# An antibody Fv against the Pru domain of ADRM1

The starting design is an antibody Fv seated on the Pru domain of human ADRM1, a ubiquitin receptor of the proteasome. All structures and binding effects described here are model predictions, not experimental findings.

Target: ASNKYLVEFRAGKMSLKGTTVTPDKRKGLVYIQQTDDSLIHFCWKDRTSGNVEDDLIIFPDDCEFKRVPQCPSGRVYVLKFKAGSKRLFFWMQEPKTDQDEEHCRKVNEYLNNP

Starting design: VH: QVQLQESGPGLVKPSETLSLTCTVSGFLVAGYRWHWVRQAPGKGLEWLGVINSLAQTNYNTPFTSRLTISVDTSKNQFSLKLSSVTAADTAVYYCARLSLYGPNHWGQGTLVTVSS VL: EIVLTQSPDFQSVTPKEKVTITCRASQSVEDSLHWYQQKPDQSPKLLIKHASTLESGIPSRFSGSGSGTDFTLTINSLEAEDAATYYCQQGETWSSTFGQGTKLEIK

Predicted starting complex, target first:
Amino acid sequence: ASNKYLVEFRAGKMSLKGTTVTPDKRKGLVYIQQTDDSLIHFCWKDRTSGNVEDDLIIFPDDCEFKRVPQCPSGRVYVLKFKAGSKRLFFWMQEPKTDQDEEHCRKVNEYLNNP
Amino acid sequence: QVQLQESGPGLVKPSETLSLTCTVSGFLVAGYRWHWVRQAPGKGLEWLGVINSLAQTNYNTPFTSRLTISVDTSKNQFSLKLSSVTAADTAVYYCARLSLYGPNHWGQGTLVTVSS
Amino acid sequence: EIVLTQSPDFQSVTPKEKVTITCRASQSVEDSLHWYQQKPDQSPKLLIKHASTLESGIPSRFSGSGSGTDFTLTINSLEAEDAATYYCQQGETWSSTFGQGTKLEIK
């Protein structure tokens, strides 16, 4: 299996309870990798423990990664699945914000045009 | 160059099973969704179903009891079986990649005639 | 189940004229409506995706518009090679529906 990440950035998960999205305070990493079977994985892991909690196989046209404009920080993003109602929320943890949109662009690029 | 090619018998007897294979060259089957679409003579396009490289499928409702789509990533192929055929199943059958964010490609199509 | 109804079923047209084909969806599909061209004895070819985005390699005389339930394919200044059948298609990741088709012939 490939150990190189196609894109990676520090981000925490968020929990959705009803209509309220609450940050999980753990230090996290979002990354995308392509395995030897050519499948694209969107992953989140705890940077402290190294535990991979989310490992989703994504095919082109499955989902979109985008900023959540209702969140005033400007640093909350959602992985929105086009079929069904599944949404995974993340908050950016990189020290500076200047790469947030580029990470978002790369996520969409690798998930939809690998 | 990416190429999709349908293959299989061009004549199938009523009540038997129509079986086709799509061979993909120049590109890997893994990582994408693959479709079957047919077109009866003089008629429009009819979507049959879809499969991904994890063998997850969805079929057009009229065909759910008769249609099986399968994939073999080691041969870079995916296949269609349609059981209990009648003359109404006579059509040109296309395999296709209908991705809208990536390349959209169709096979050349193969006519399957259902006749005694 | 989403039904796509095209209009007209058939149109005889003169070269250089503007041609308009419509597609109506039975329920909103937002911008998930795509257009294909199929010439006799050929496989379908994608022209327009997501209602209005021209596919690479397609002549600029083709354009698409609409959202929700009502969509239009326009051919500006028809060429003889545009004689074909045109299909709208609603495409989600796990299902697809085609309109019944619109055949264009050259006078």
């Amino acid at each position: 299996a490939s150990n190189k990440y196609l894109v990676e950035f520090r981000a925490g998960k968020m929990s959705l309870k009803g209509t309220t999205v609450t940050p999980d305070k753990r230090k996290g990493l979002v990354y995308i990798q392509q395995t030897d079977d050519s499948l694209i994985h969107f992953c989140w892991k705890d940077r402290t423990s190294g535990n991979v909690e989310d490992d989703l196989i994504i095919f082109p046209d499955d989902c979109e990664f985008k900023r959540v404009p209702q969140c005033p920080s400007g640093r909350v993003y959602v992985l929105k699945f086009k079929a069904g109602s599944k949404r995974l929320f993340f908050w950016m943890q990189e020290p500076k914000t200047d790469q947030d949109e580029e990470h978002c662009r790369k996520v969409n690029e690798y998930l939809n045009n690998p | 160059q990416v190429q999709l090619q349908e293959s299989g018998p061009g004549l199938v007897k009523p009540s038997e099973t129509l079986s086709l294979t799509c061979t993909v060259s120049g590109f890997l089957v893994a990582g994408y969704r693959w479709h079957w679409v047919r077109q009866a003579p003089g008629k429009g396009l009819e979507w049959l179903g879809v499969i991904n490289s994890l063998a997850q499928t969805n079929y057009n409702t009229p065909f759910t009891s008769r249609l099986t789509i399968s994939v073999d990533t080691s041969k870079n192929q995916f296949s269609l079986k349609l059981s209990s055929v009648t003359a109404a199943d006579t059509a040109v059958y296309y395999c296709a990649r209908l991705s809208l964010y990536g390349p959209n490609h169709w096979g050349q199509g193969t006519l399957v005639t259902v006749s005694s | 189940e989403i039904v796509l109804t095209q209009s007209p079923d058939f149109q005889s047209v003169t070269p250089k004229e503007k041609v308009t084909i419509t597609c109506r969806a039975s329920q909103s599909v937002e911008d998930s409506l795509h257009w294909y061209q199929q010439k006799p004895d050929q496989s379908p070819k994608l022209l327009i995706k997501h209602a209005s985005t021209l596919e690479s390699g397609i002549p600029s005389r083709f354009s698409g518009s609409g959202s929700g339930t009502d969509f239009t394919l326009t051919i500006n200044s028809l060429e003889a090679e545009d004689a074909a059948t045109y299909y709208c298609q609603q495409g989600e990741t796990w299902s697809s529906t085609f309109g019944q088709g619109t055949k264009l012939e050259i006078k």

Numbering is sequential along each chain and follows no antibody scheme. Binder residues carry VH or VL; all others belong to the target.

The Fv centres on the target loop from Phe59 to Asp62. VH Asn52 and VH Leu54 rest against Phe59, the leucine also reaching Ile57, while VH Tyr32 lies on Pro60. VH Arg33 hydrogen-bonds to the Pro60 backbone and forms a salt bridge with Asp62. Asp61 takes hydrogen bonds from VH Ser99 and the VH Leu100 backbone, and is flanked by VH Tyr101 and VL Thr93.

## Around Pro60 and Asp61

The design bearing VH Leu28Tyr, VH Gly31Phe and VL Thr93His is predicted to fall far short of the baseline, meaning the best design so far, here the starting one. Originally both VH residues graze Ser38, the glycine also brushing Leu39, Phe59 and Pro60. With three rings added, no reliable bound arrangement emerges. Crowding is plausible, but no single substitution can be blamed.

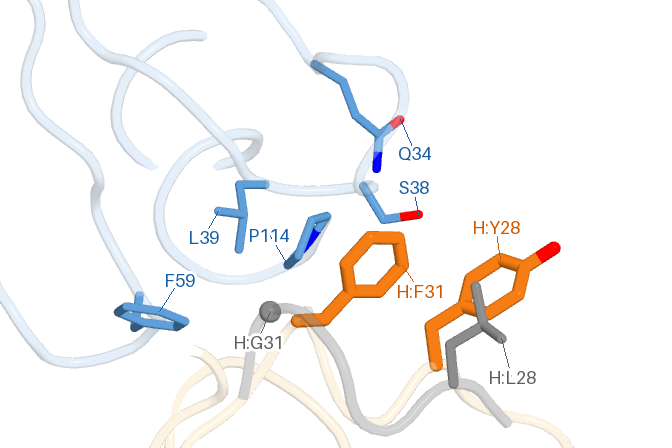
VH Gly31Phe and VH Leu28Tyr near Ser38, Leu39 and Phe59, with old side chains gray, new ones orange and target residues blue. Each close-up shows one of several predicted models, with close polar atoms joined by dashes; some don't hold up in repeat predictions, and the text doesn't count them.

Predicted affinity with VH Tyr101Glu is essentially unaltered, and the baseline stays. Like tyrosine, glutamate lies against Asp61 and Asn112. Its backbone gains a hydrogen bond to Asp61, but VH Ser99 loses one, and both the new carboxylate and VL Glu92 sit near that acidic residue. Gains and penalties may cancel.

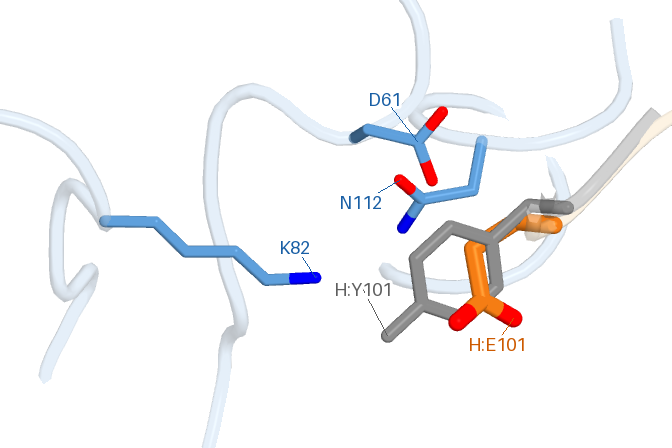
VH Tyr101Glu with Asp61, Lys82 and Asn112.

With VH Ala30Leu, VH Tyr32Trp and VH Leu54Trp, binding is expected to be strongly disfavoured. The alanine only skims Asp37 and Ser38, whereas the other two residues already cover Pro60, Ile57 and Phe59. The enlarged variant cannot be placed with confidence, perhaps because these surfaces leave little room.

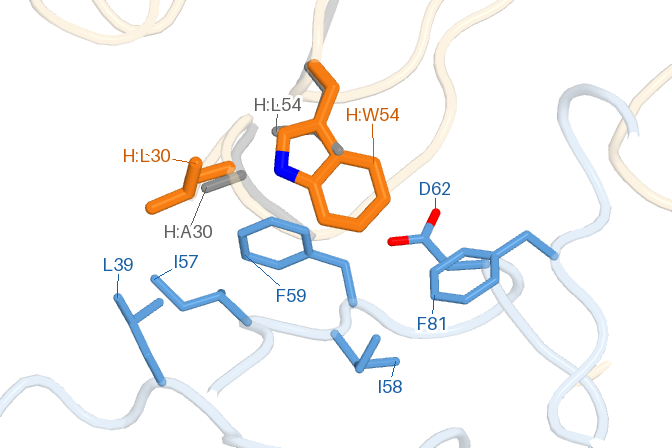
VH Leu54Trp and VH Ala30Leu near Leu39, Ile57 and Phe59, with the old binder overlaid on the new pose.

VL Thr93His alone is predicted to reduce affinity relative to the baseline. Where threonine leans on Asp61, histidine hydrogen-bonds to its backbone and touches Asp62, Lys82 and Ala83. VH Tyr32 gains a bond to the Pro114 backbone, but VH Leu54 leaves Ile57 and VH Ser99 releases Asp61. The ring may win its contacts by shifting the Fv off better ones.

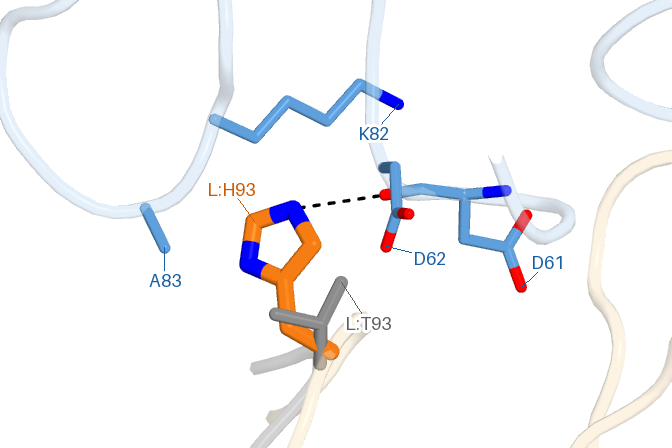
VL Thr93His with Asp61, Asp62, Lys82 and Ala83.

## The light-chain edge and the Phe59 patch

As far as modelled binding goes, VL Asp31Glu is neutral, and it is not kept. Neither side chain engages the target consistently, so lengthening it while preserving its charge presumably matters little.

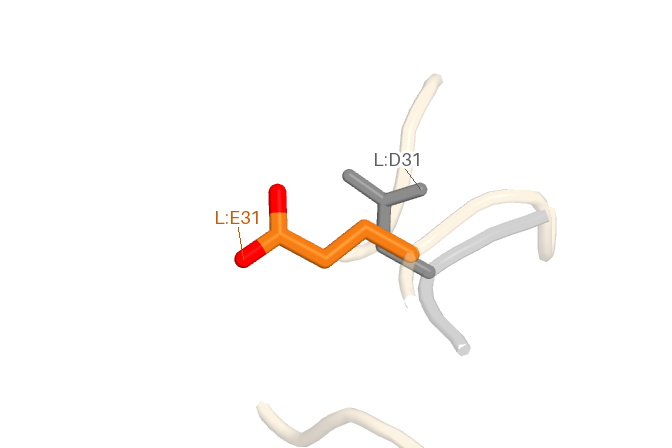
VL Asp31Glu, with no target residue near enough to draw.

Between VH Asn52Trp and the baseline, the predicted advantage lies heavily with the baseline. Asparagine fits against Phe59, while the tryptophan design finds no dependable pose. Although aromatic rings often pair well, an indole may be too large here.

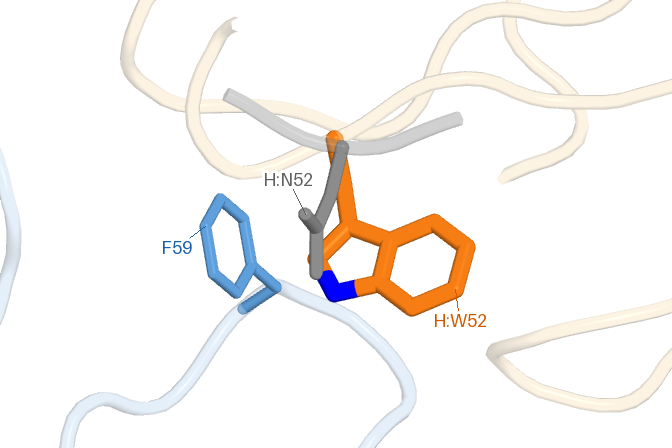
VH Asn52Trp beside Phe59.

The design bearing VL Thr93Val slightly outperforms the baseline in predicted binding and replaces it. Both residues rest on Asp61, valine keeping the branched shape with a methyl in place of the hydroxyl. The unchanged contacts do not explain the small gain.

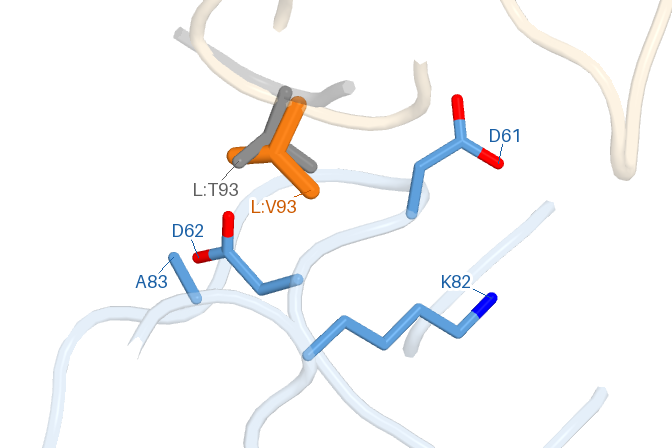
VL Thr93Val with Asp61, Asp62, Lys82 and Ala83.

Computed affinity with VH Ser53Trp is severely compromised. Serine makes only glancing contact with Leu39 and Phe59, and tryptophan yields no trustworthy complex. A light contact need not mean there is space to fill.

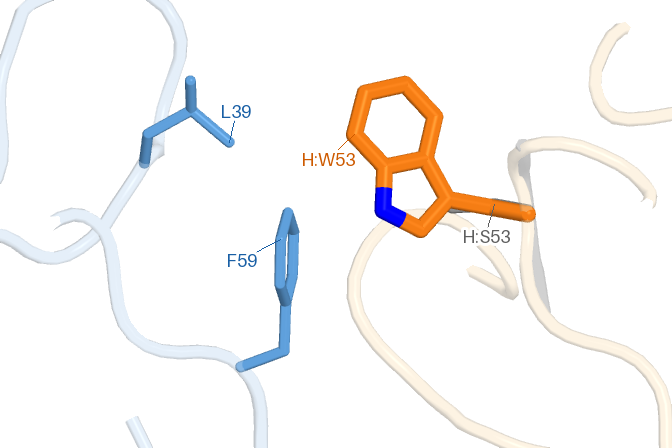
VH Ser53Trp near Leu39 and Phe59, with the old binder overlaid on the new pose.

## The heavy-chain loops and the target's C-terminal end

With VH Gly31Trp, VH Tyr32Val and VH Asn52Asp, modelled binding is probably disfavoured. Tryptophan turns glycine's faint contacts into packing against Ser38 and Pro114, while valine retains Pro60 and aspartate retains Phe59. VH Arg33 now touches Phe59 but loses its bond to the Pro60 backbone. That loss may outweigh the new packing, though the substitutions cannot be judged separately.

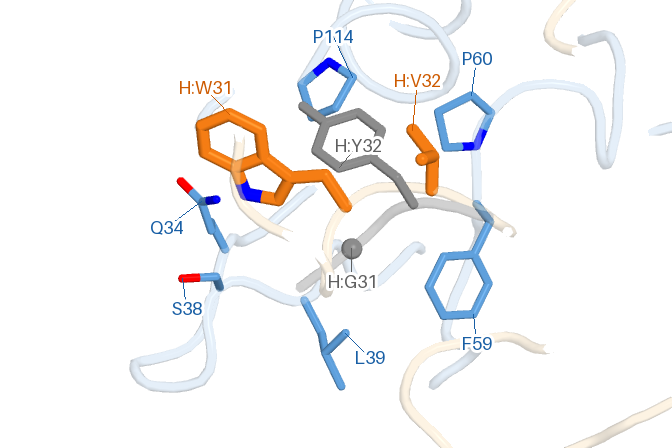
VH Gly31Trp and VH Tyr32Val with Ser38, Phe59, Pro60 and Pro114.

VH Arg33Phe is predicted to reduce affinity sharply. Phenylalanine can supply neither the salt bridge to Asp62 nor the hydrogen bond to Pro60, and no convincing pose remains. The arginine appears to be a polar anchor.

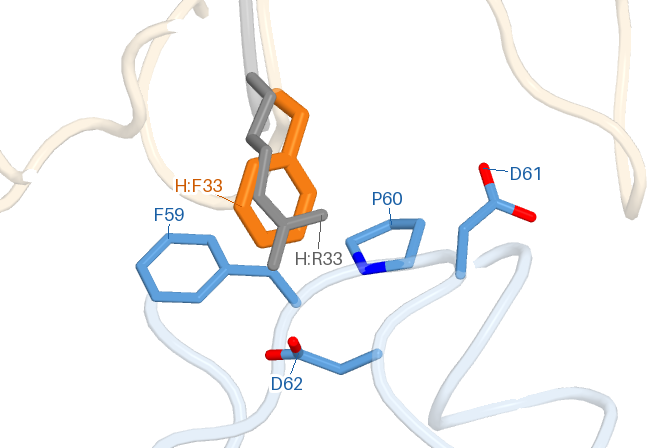
VH Arg33Phe beside the loop from Phe59 to Asp62.

For predicted binding, VH Gly102Leu is beneficial, and it joins the baseline. Glycine has no lasting contact, whereas leucine reaches Pro60 and Asn113. It seems to fill free space without displacing existing interactions.

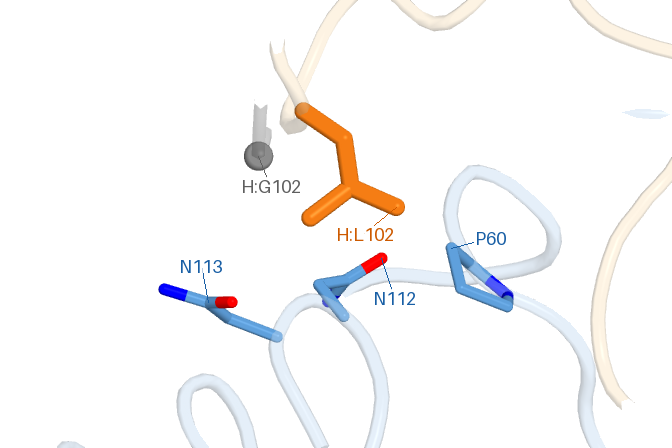
VH Gly102Leu with Pro60, Asn112 and Asn113.

Set against that baseline, VH Gly31Val has the computed advantage and is also carried forward. Glycine merely brushes Leu39, Phe59 and Pro60; valine settles against Ser38 and Pro114. Tryptophan reaches the same pair, but here VH Arg33 keeps its hydrogen bond, suggesting that a compact hydrophobe is enough.

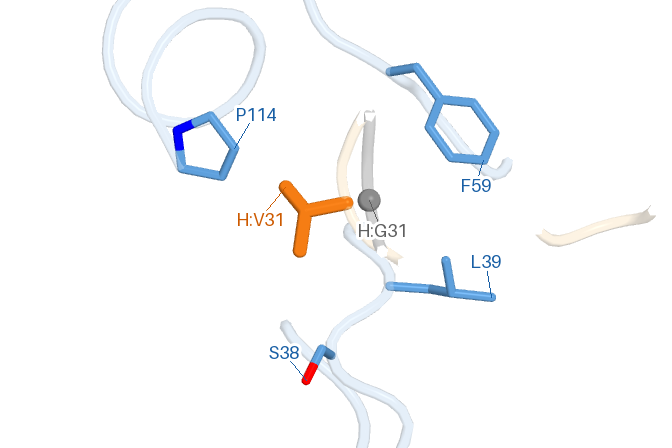
VH Gly31Val with Ser38, Leu39, Phe59 and Pro114.

## The Phe59 and Asn113 flanks

The design bearing VH Ser53Val is predicted to underperform the baseline slightly. Valine presses on Phe59 where serine hardly reaches. VL Val93 meets Lys82, and VL Glu92 forms a salt bridge with that lysine but approaches the like-charged Asp61. VH Tyr101 also loses a backbone bond to Asp61 present in the current baseline. These costs may just exceed the gains.

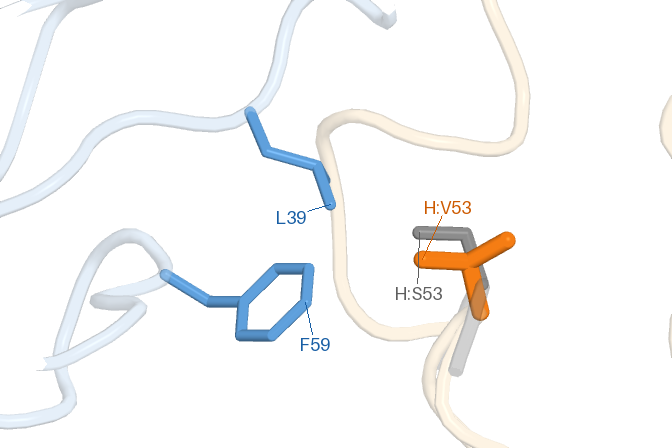
VH Ser53Val beside Leu39 and Phe59.

Predicted affinity with VH Leu102Ser, VL Gly91Leu and VL Val93Thr is improved, and all three enter the baseline. Serine trades leucine's packing for hydrogen bonds to Asn113 and the Asn112 backbone. The restored threonine bonds to the backbone of Asp61, a residue valine only leans on, while VL position 91 still has no stable target contact. VH Leu100 gains packing against Asp61 and Lys82, and VH Tyr101 loses its backbone bond to Asp61. Better polar pairing may explain the result, but no substitution can be credited alone.

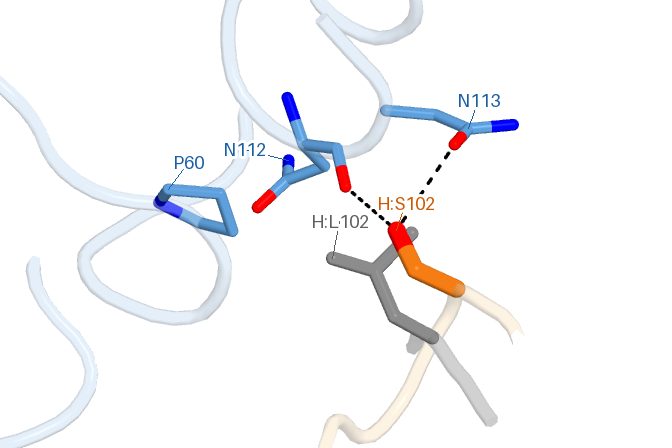
VH Leu102Ser with Pro60, Asn112 and Asn113.

With VH Asn52Trp on this new baseline, binding is expected to be strongly disfavoured. Tryptophan keeps asparagine's contact with Phe59, VH Ser53 joins it, and VH Tyr101 regains Asp61. However, VH Leu54 loses both Ile57 and Phe59, and VH Leu100 leaves Lys82. The indole seems to lever the neighbouring leucine off its hydrophobic patch.

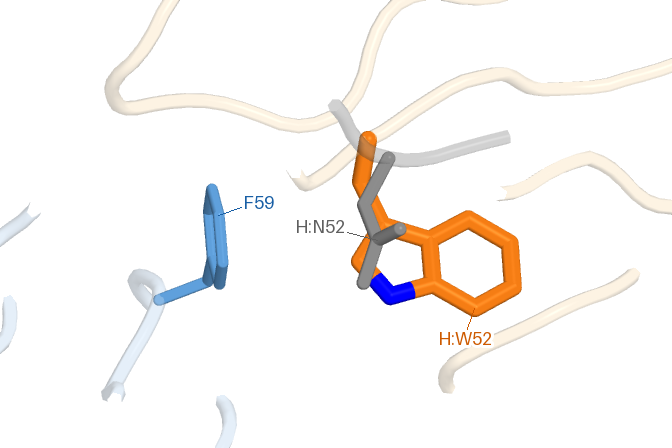
VH Asn52Trp next to Phe59.

## The interface as a whole

The best design overall differs from the start by VH Gly31Val, VH Gly102Ser and VL Gly91Leu. It is predicted to bind far better, with a confidently modelled interface.

Final design: VH: QVQLQESGPGLVKPSETLSLTCTVSGFLVAVYRWHWVRQAPGKGLEWLGVINSLAQTNYNTPFTSRLTISVDTSKNQFSLKLSSVTAADTAVYYCARLSLYSPNHWGQGTLVTVSS VL: EIVLTQSPDFQSVTPKEKVTITCRASQSVEDSLHWYQQKPDQSPKLLIKHASTLESGIPSRFSGSGSGTDFTLTINSLEAEDAATYYCQQLETWSSTFGQGTKLEIK

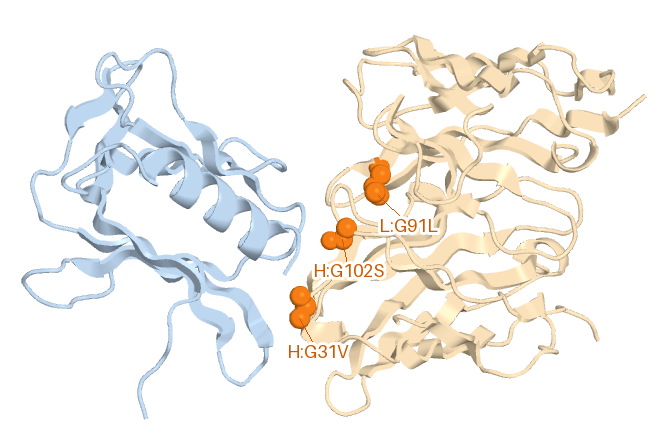
The final complex, with the target pale blue, the binder pale orange and side chains that differ from the start as orange spheres.

The predictions favour a binder that matches both halves of the central target loop. The acidic half calls for VH Arg33 against Asp62, and hydrogen bonds to Asp61 from VH Ser99 and the VH Leu100 backbone. The nonpolar half calls for VH Leu54 over Phe59 and nearby Ile57, with VH Tyr32 on Pro60.

At the rim, they favour a compact hydrophobe at VH position 31, facing Pro114, and a side chain at VH position 102 that reaches Asn113: leucine by packing or, in the best combination, serine by hydrogen bonding. VL position 93 suits valine or threonine better than histidine. They argue against tryptophan at VH position 52, enlarging VH Ser53, exchanging VH Arg33 for a nonpolar ring, and adding contacts at the expense of the central ones.